Fitting a minibinder to 8-amino-7-oxononanoate synthase

How does a small helical protein cover a surface where greasy side chains lie among arginines, serines and exposed backbone? It has to bury the hydrocarbon while leaving the polar groups with partners, or with water. That is the problem this site on 8-amino-7-oxononanoate synthase, from Enterobacterales, poses for our 63-residue binder.

The target sequence is: MALSASLAVIRSAEGNERRQRLAEHISRFRQGLAALPFHSPDSQSAIQPVIVGENGRALALAQALRERGMWVTAIRPPTVPPGTARLRLTLTAAHEARDIQTLLEVLHDAGK

The starting binder is: SLTYEELFDMFIEIGALLAVTEKQAEKIEPLAEKYAKEVKYGNMTLDEAMDAFLAELDEILNQ

Structure prediction before any mutation:
């Protein structure tokens, strides 16, 4: 059975570079988010929650991010309690620093 | 043993390292959830789930 392409990348020097880049993206996002008026449960993973509160607001933010090429999920009742609608963001090693900055700018503008 | 959240986060990290498009990235979460549940409910060992996860992930990455 041939070695999977995914496993080969994970074990390589490129895999190490991707792990470092992903960790940096998570750190930068968490630092920027701390300065914003959104509650976000602590997360060190690639999945980053941002509690927005209202369903319509969560949908509008998800749409704004998708228009900028970033896929996000708006999680709303009944999956989560009423009044706690949120974004669920998946950060990847393929993202660039400008993607993280765009994400934070959209959130900053929405938090005004 | 690992909690569901620890299993989920582990699978998520693997997908996040490998996805190169947003279309690939959107498939990571449901795939990770599937296999974290398989391990947590005792349907697969972690080794079996990792092999299956990587096989499906390879298919997603080749689309």
């Amino acid at each position: 059975m041939a070695l999977s392409a995914s496993l080969a990348v994970i074990r390589s020097a490129e895999g190490n570079e991707r792990r470092q880049r992903l960790a940096e993206h998570i750190s930068r996002f968490r630092q920027g988010l701390a300065a914003l008026p959104f509650h976000s449960p602590d997360s060190q993973s690639a999945i980053q929650p941002v509690i927005v509160g209202e369903n319509g607001r969560a949908l509008a933010l998800a749409q704004a991010l998708r228009e900028r090429g970033m896929w996000v999920t708006a999680i709303r009742p009944p999956t989560v309690p009423p009044g706690t609608a949120r974004l669920r963001l998946t950060l990847t090693a393929a993202h660039e620093a400008r993607d993280i900055q765009t994400l934070l700018e959209v959130l900053h503008d929405a938090g005004k | 043993s690992l909690t569901y959240e620890e299993l989920f986060d582990m699978f998520i990290e693997i997908g996040a390292l490998l996805a190169v498009t947003e279309k690939q990235a959107e498939k990571i979460e449901p795939l990770a959830e599937k296999y974290a549940k398989e391990v947590k409910y005792g349907n697969m060992t972690l080794d079996e789930a990792m092999d299956a996860f990587l096989a499906e992930l390879d298919e997603i990455l080749n689309q």

Every structure and outcome here comes from computation, and no affinity has been measured.

At the start, the binder's first helix sets Ile12 against target Ile47 and Leu17 against target Arg18, Arg19 and Leu22. The following loop lays Leu18 on the helix near the target's amino terminus. The binder's second helix meets target Trp71, and its third reaches target Ser6. We compare each variant with the reference, the best design so far.

We begin with Ile12Val and Leu17Glu, whose predicted consequence is greatly weakened binding. The binder can no longer be placed reliably, so we have no new contacts to read. Valine shortens the side chain facing target Ile47, and glutamate brings charge toward target Leu22. Either could be costly, and we keep the starting design.

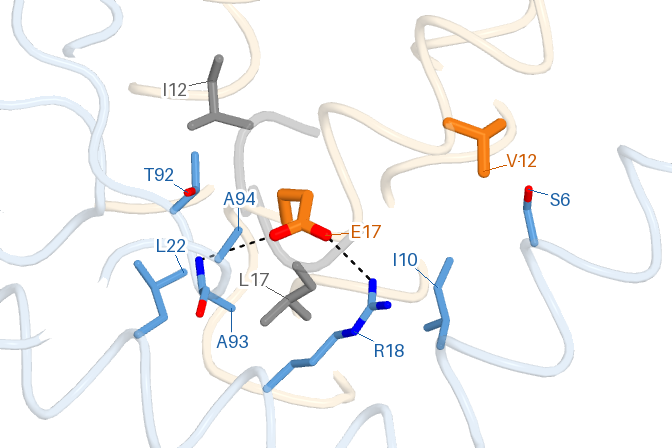
Leu17Glu and Ile12Val with target residues including Arg18, Leu22 and Thr92, with old side chains gray, new ones orange and the target's blue. Here and below, any dashes link polar atoms that lie close in one sampled model; the text goes by what most predictions agree on, which may be fewer bonds.

Gly15Ala and Glu22Ile, placed in the reference, shift predicted binding favorably. In the first helix, alanine reaches target Trp71 where glycine has no lasting contact. In the second, position 22 gives up hydrogen bonds to target His95 and the Trp71 backbone, and rests against target Arg66 and Gly69. Binder Ile12 also gains contact with Trp71. Better nonpolar coverage may explain the gain, though we cannot divide the credit. Both substitutions go forward.

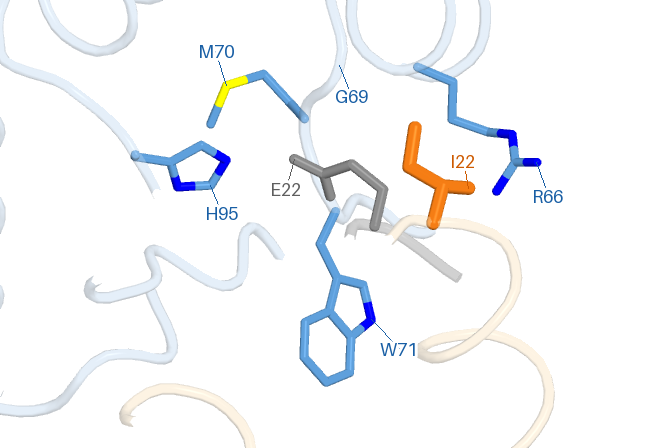
Glu22Ile with target Arg66, Gly69, Trp71 and His95.

With Leu17Tyr and Asp51Met, the modelled affinity falls sharply. Tyrosine still lies against target Arg19 and Leu22, but loses leucine's packing and backbone hydrogen bond with Arg18. Position 51, in the third helix, has no persistent contact in either form. That suggests a poor fit for the ring at 17, and we keep neither substitution.

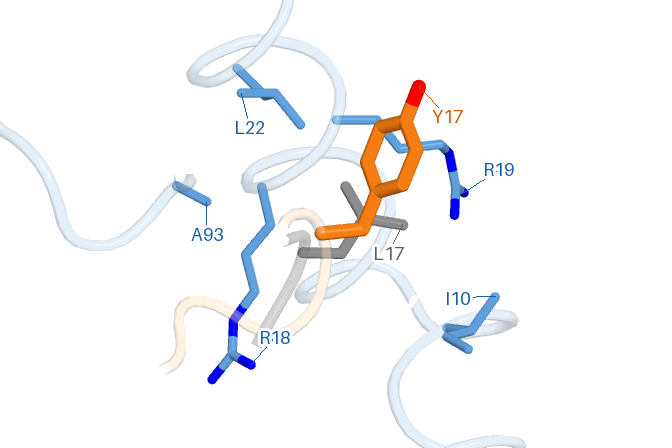
Leu17Tyr with target Arg18, Arg19 and Leu22.

Phe8Leu with Leu57Tyr: a far worse binder, by prediction. In the first helix, phenylalanine lies against target Arg88, which leucine only grazes. Position 57, in the third helix, merely brushes target Ser6 before and after. A flat ring may suit the arginine better, although tyrosine could also disturb the binder's fold. The reference stands.

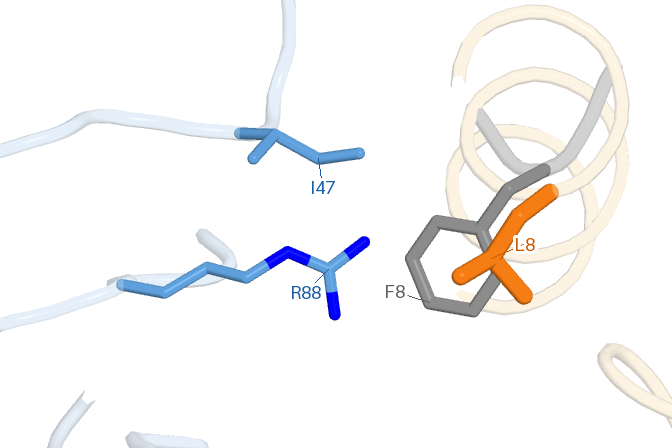
Phe8Leu with target Ile47 and Arg88.

The computed consequence of Glu13Ser and Leu54Phe is strengthened binding. Serine, in the first helix, gives up glutamate's hydrogen bond to target Ser45, and binder Asp9 forms one instead. In the third helix, leucine meets only target Leu7, whereas phenylalanine spans Ser6, Leu7 and Ile10. Either the rearranged polar contact or the broader packing could help, and the pair joins the reference.

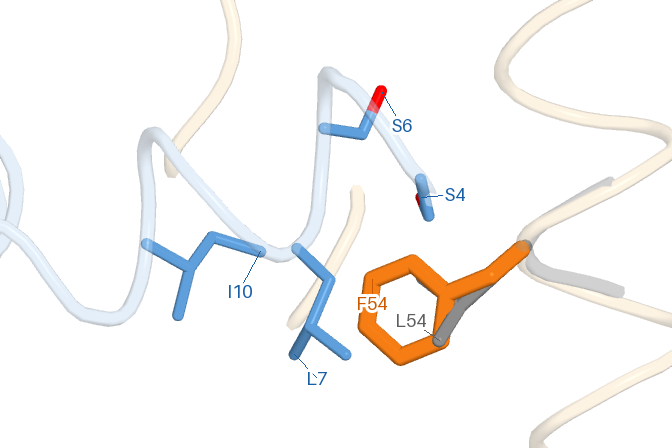
Leu54Phe with target Ser6, Leu7 and Ile10.

Putting Leu18Phe and Asp58Val into this reference leaves predicted binding about where it was. In the loop, phenylalanine retains target Ile10 but loses Ser6 and Val9. In the third helix, valine gives up aspartate's hydrogen bonds to target Ser4, Ala5 and Ser6. The contacts do not explain why these losses cost so little. Neither substitution is adopted here.

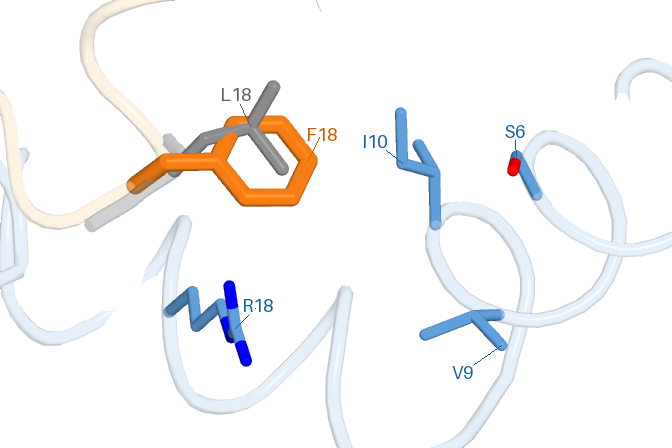
Leu18Phe with target Ser6, Val9 and Ile10.

With Ile12Thr and Val20Ser, the expected affinity drops steeply. Ile12 bridges target Ile47, Trp71 and Thr90, while threonine reaches only Ile47. In the loop, Val20 rests on target Trp71, while serine just skims Ala94. Both substitutions replace hydrocarbon with a smaller, polar group, plausibly uncovering the tryptophan. We set them aside.

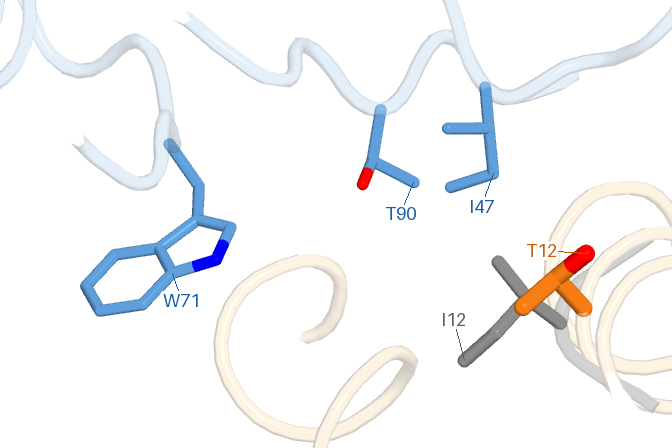
Ile12Thr with target Ile47, Trp71 and Thr90.

Leu18Tyr with Lys40Ala: essentially no change in predicted binding. Tyrosine keeps leucine's contacts with target Ser6, Val9 and Ile10, and adds a hydrogen bond to the Ser6 backbone. Position 40, in the second helix, stays out of the interface. The new bond may simply replace one to water, and the reference is unchanged.

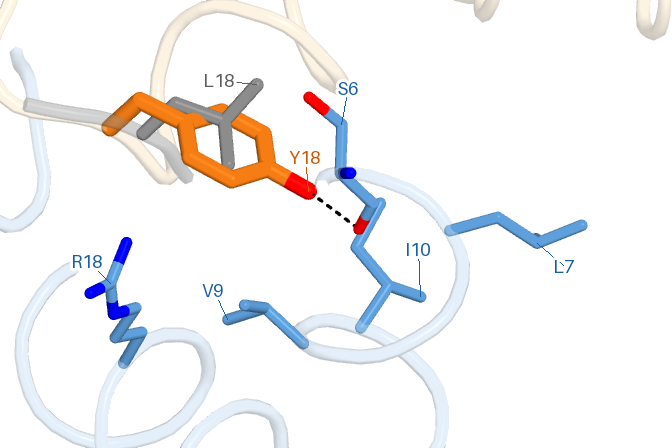
Leu18Tyr with target Ser6, Val9 and Ile10.

For Asp9Arg and Ala16Ser, both in the first helix, the modelled consequence is weakened binding. Arginine stays against target Ile47 but loses aspartate's hydrogen bond to Ser45. Serine preserves alanine's contact with target Thr92 and its backbone hydrogen bond with Ala93. The lost bond, positive charge near target Arg88, or a partly buried hydroxyl could each be responsible. We take neither forward.

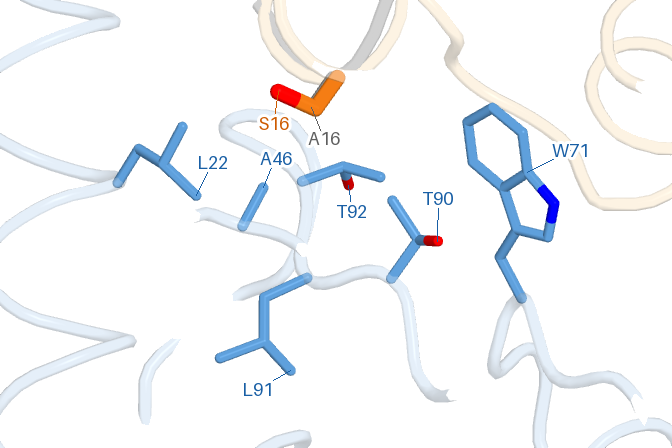
Ala16Ser with target residues including Leu22, Thr90 and Thr92.

Ile22Met and Phe54Leu, introduced together, leave computed binding roughly as it was. In the reference, Ile22 now touches target Gly69, Met70 and Trp71; methionine touches Arg66 and Trp71. Leucine at 54 retreats to target Leu7 alone. This cautions us against crediting Phe54 for the earlier gain, although methionine might be compensating. We retain Ile22 and Phe54.

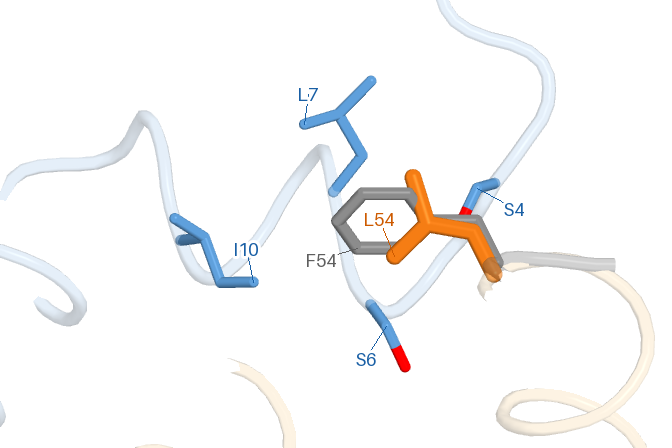
Phe54Leu with target Ser6, Leu7 and Ile10.

With Ala16Ile and Leu17Met, the predicted affinity falls a long way, and no dependable arrangement of the complex emerges. In the reference, these residues make backbone hydrogen bonds with target Ala93 and Arg18, respectively. So close an approach may leave no room for a branched isoleucine, but methionine's share is unknown. Both are dropped.

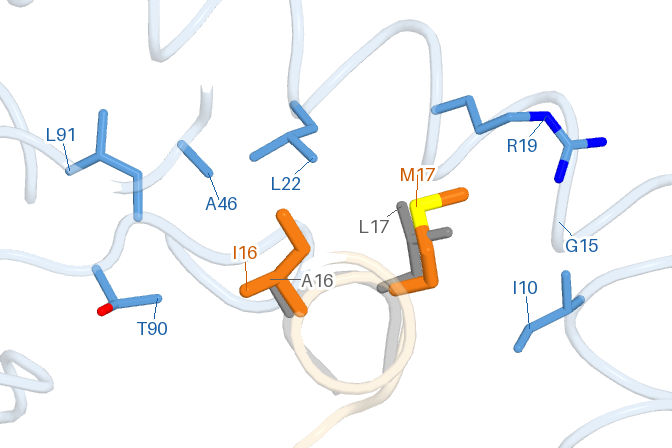
Ala16Ile and Leu17Met with target residues including Arg19, Leu22 and Thr90.

Ile12Trp with Asp58Val: a much worse binder in the model, again without a trustworthy placement. The substitutions remove the isoleucine lying among target Ile47, Trp71 and Thr90, and the aspartate bonded to target Ser4 and Ser6. Since Asp58Val is tolerated alongside Leu18Phe, we suspect the bulky tryptophan. The reference holds.

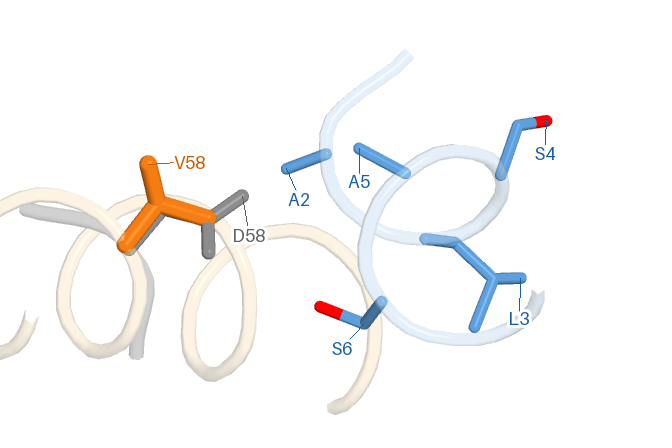
Asp58Val with target Ser4, Ala5 and Ser6.

The predicted consequence of Leu18Phe and Ala19Pro is stronger binding. Phenylalanine covers target Ser6, Val9 and Ile10 as leucine does, and proline, like alanine, only brushes target Arg18 and Ala94. Elsewhere, binder Ala15 loses target Trp71 and binder Leu17 loses target Leu22, so the contacts do not explain the gain. Proline may stiffen the loop in a useful shape, but it is not tested alone. Both substitutions enter the reference.

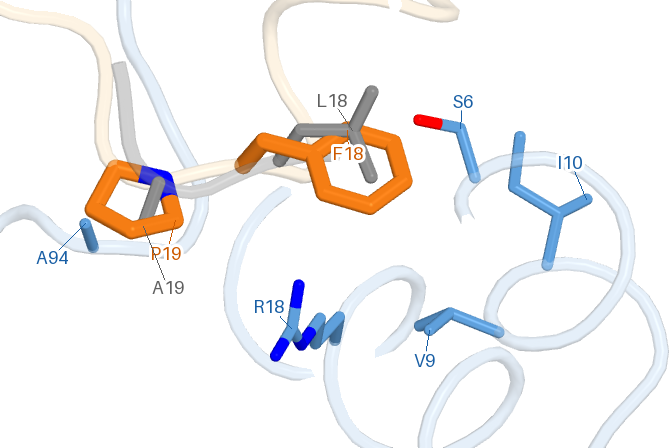
Leu18Phe and Ala19Pro with target Ser6, Val9, Ile10, Arg18 and Ala94.

Glu29Ser and Leu57Pro, placed in that reference, shift modelled binding very unfavorably. From the second helix, Glu29 hydrogen-bonds to target Trp71 and Thr73 and forms a salt bridge with Arg88; serine makes none of these bonds. Position 57 loses its faint touch on target Ser6, and proline may distort the third helix, where neighboring Asp58 loses some contacts. Either could hurt, and neither is kept.

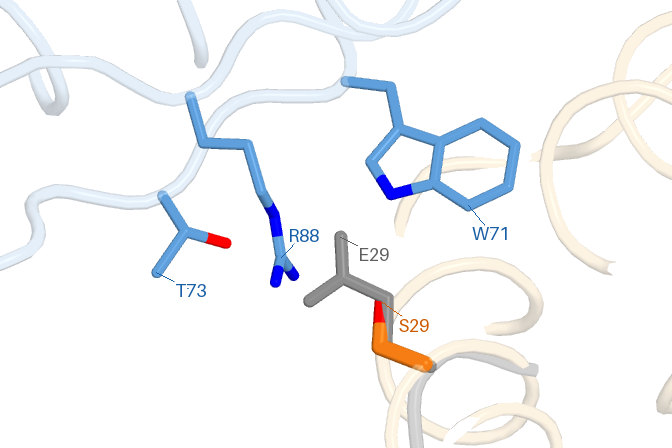
Glu29Ser with target Trp71, Thr73 and Arg88.

With Ser13Ile and Glu29Val, the computed affinity falls heavily. Valine still touches target Trp71, but cannot make glutamate's polar bonds. Isoleucine presses on target Ser45 and Ile47, where serine hardly makes contact, and binder Asp9 loses its bond to Ser45. Losing Glu29 again looks costly, though crowding at 13 may contribute. We stay with the reference.

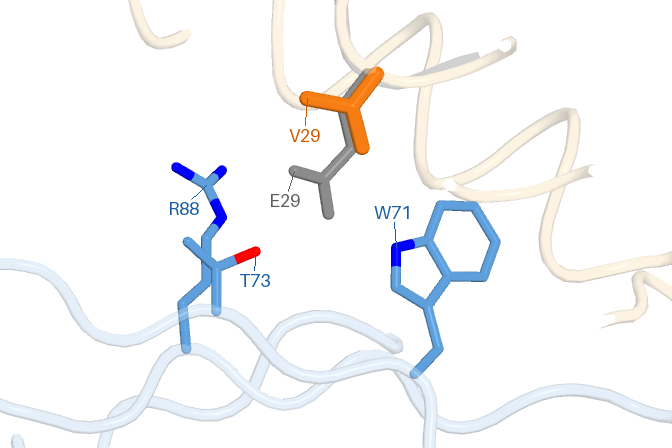
Glu29Val with target Trp71, Thr73 and Arg88.

Glu26Gln with Asp51Leu: no appreciable change in expected binding. Glutamine gives up the second helix's salt bridge to target Arg66, and leucine loses aspartate's contact with target Met1. These interactions appear dispensable, perhaps because water competes for them. The reference keeps both acids.

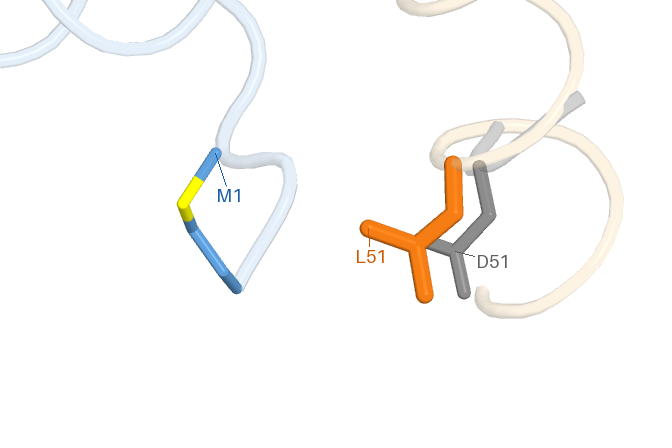
Asp51Leu with target Met1.

For Ile12Tyr and Ser13Leu, the predicted consequence is much weaker binding. Tyrosine keeps isoleucine's partners and adds a hydrogen bond to target Trp71, while leucine settles against target Ser45, Ala46 and Ile47. Yet binder Asp9, Ala16 and Ile22 lose interactions with target Ser45, Thr92 and Gly69, respectively. The larger side chains may be propping the binder away from its seat, and we keep neither.

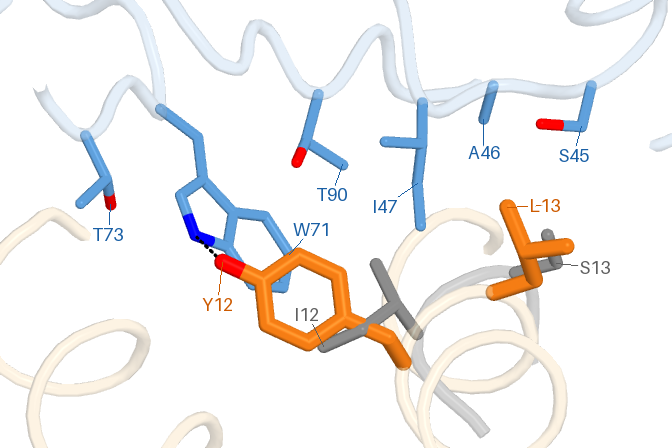
Ile12Tyr and Ser13Leu with target Ser45, Ile47, Trp71 and Thr90.

The best design overall therefore carries Glu13Ser, Gly15Ala, Leu18Phe, Ala19Pro, Glu22Ile and Leu54Phe. It is predicted to bind far better than the start, with a confidently modelled interface.

Its sequence is: SLTYEELFDMFISIAALFPVTIKQAEKIEPLAEKYAKEVKYGNMTLDEAMDAFFAELDEILNQ

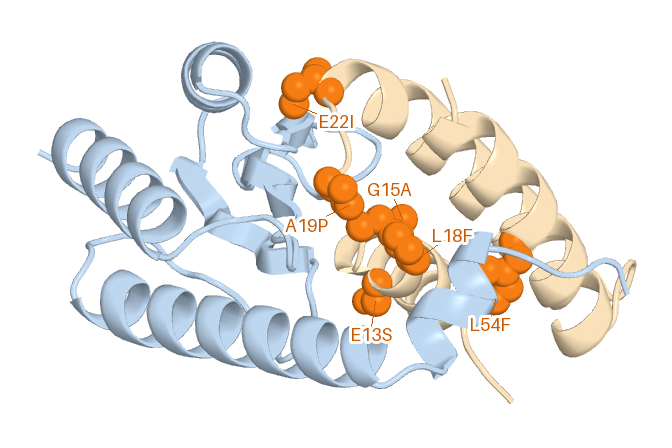
The whole final complex, with the target pale blue, the binder pale orange and side chains that differ from the start as orange spheres.

So what does this target want? Because the substitutions come in pairs, our reading of any one position is an inference. The predictions favor a closely fitted first helix: an aromatic ring at 8 against target Arg88, isoleucine at 12 among target Ile47, Trp71 and Thr90, and alanine at 16 and leucine at 17 where the binder's backbone bonds to the target. They also favor aspartate at 9 and a small residue at 13, beside target Ser45.

Farther along, they favor nonpolar residues at binder positions 15, 20 and 22, around target Trp71, and glutamate at 29 to link target Trp71, Thr73 and Arg88. The target's amino-terminal helix accepts leucine or an aromatic ring from binder positions 18 and 54, with Phe18 doing best beside Pro19. The binder's acids at 26, 51 and 58 appear more negotiable.

The predictions argue against shrinking or enlarging Ile12, replacing Leu17, putting bulky hydrophobic groups at 13 or 16, removing the acid at 9 or 29, and placing proline within the third helix. Above all, they favor preserving the fit of the whole interface over adding a contact at any one spot.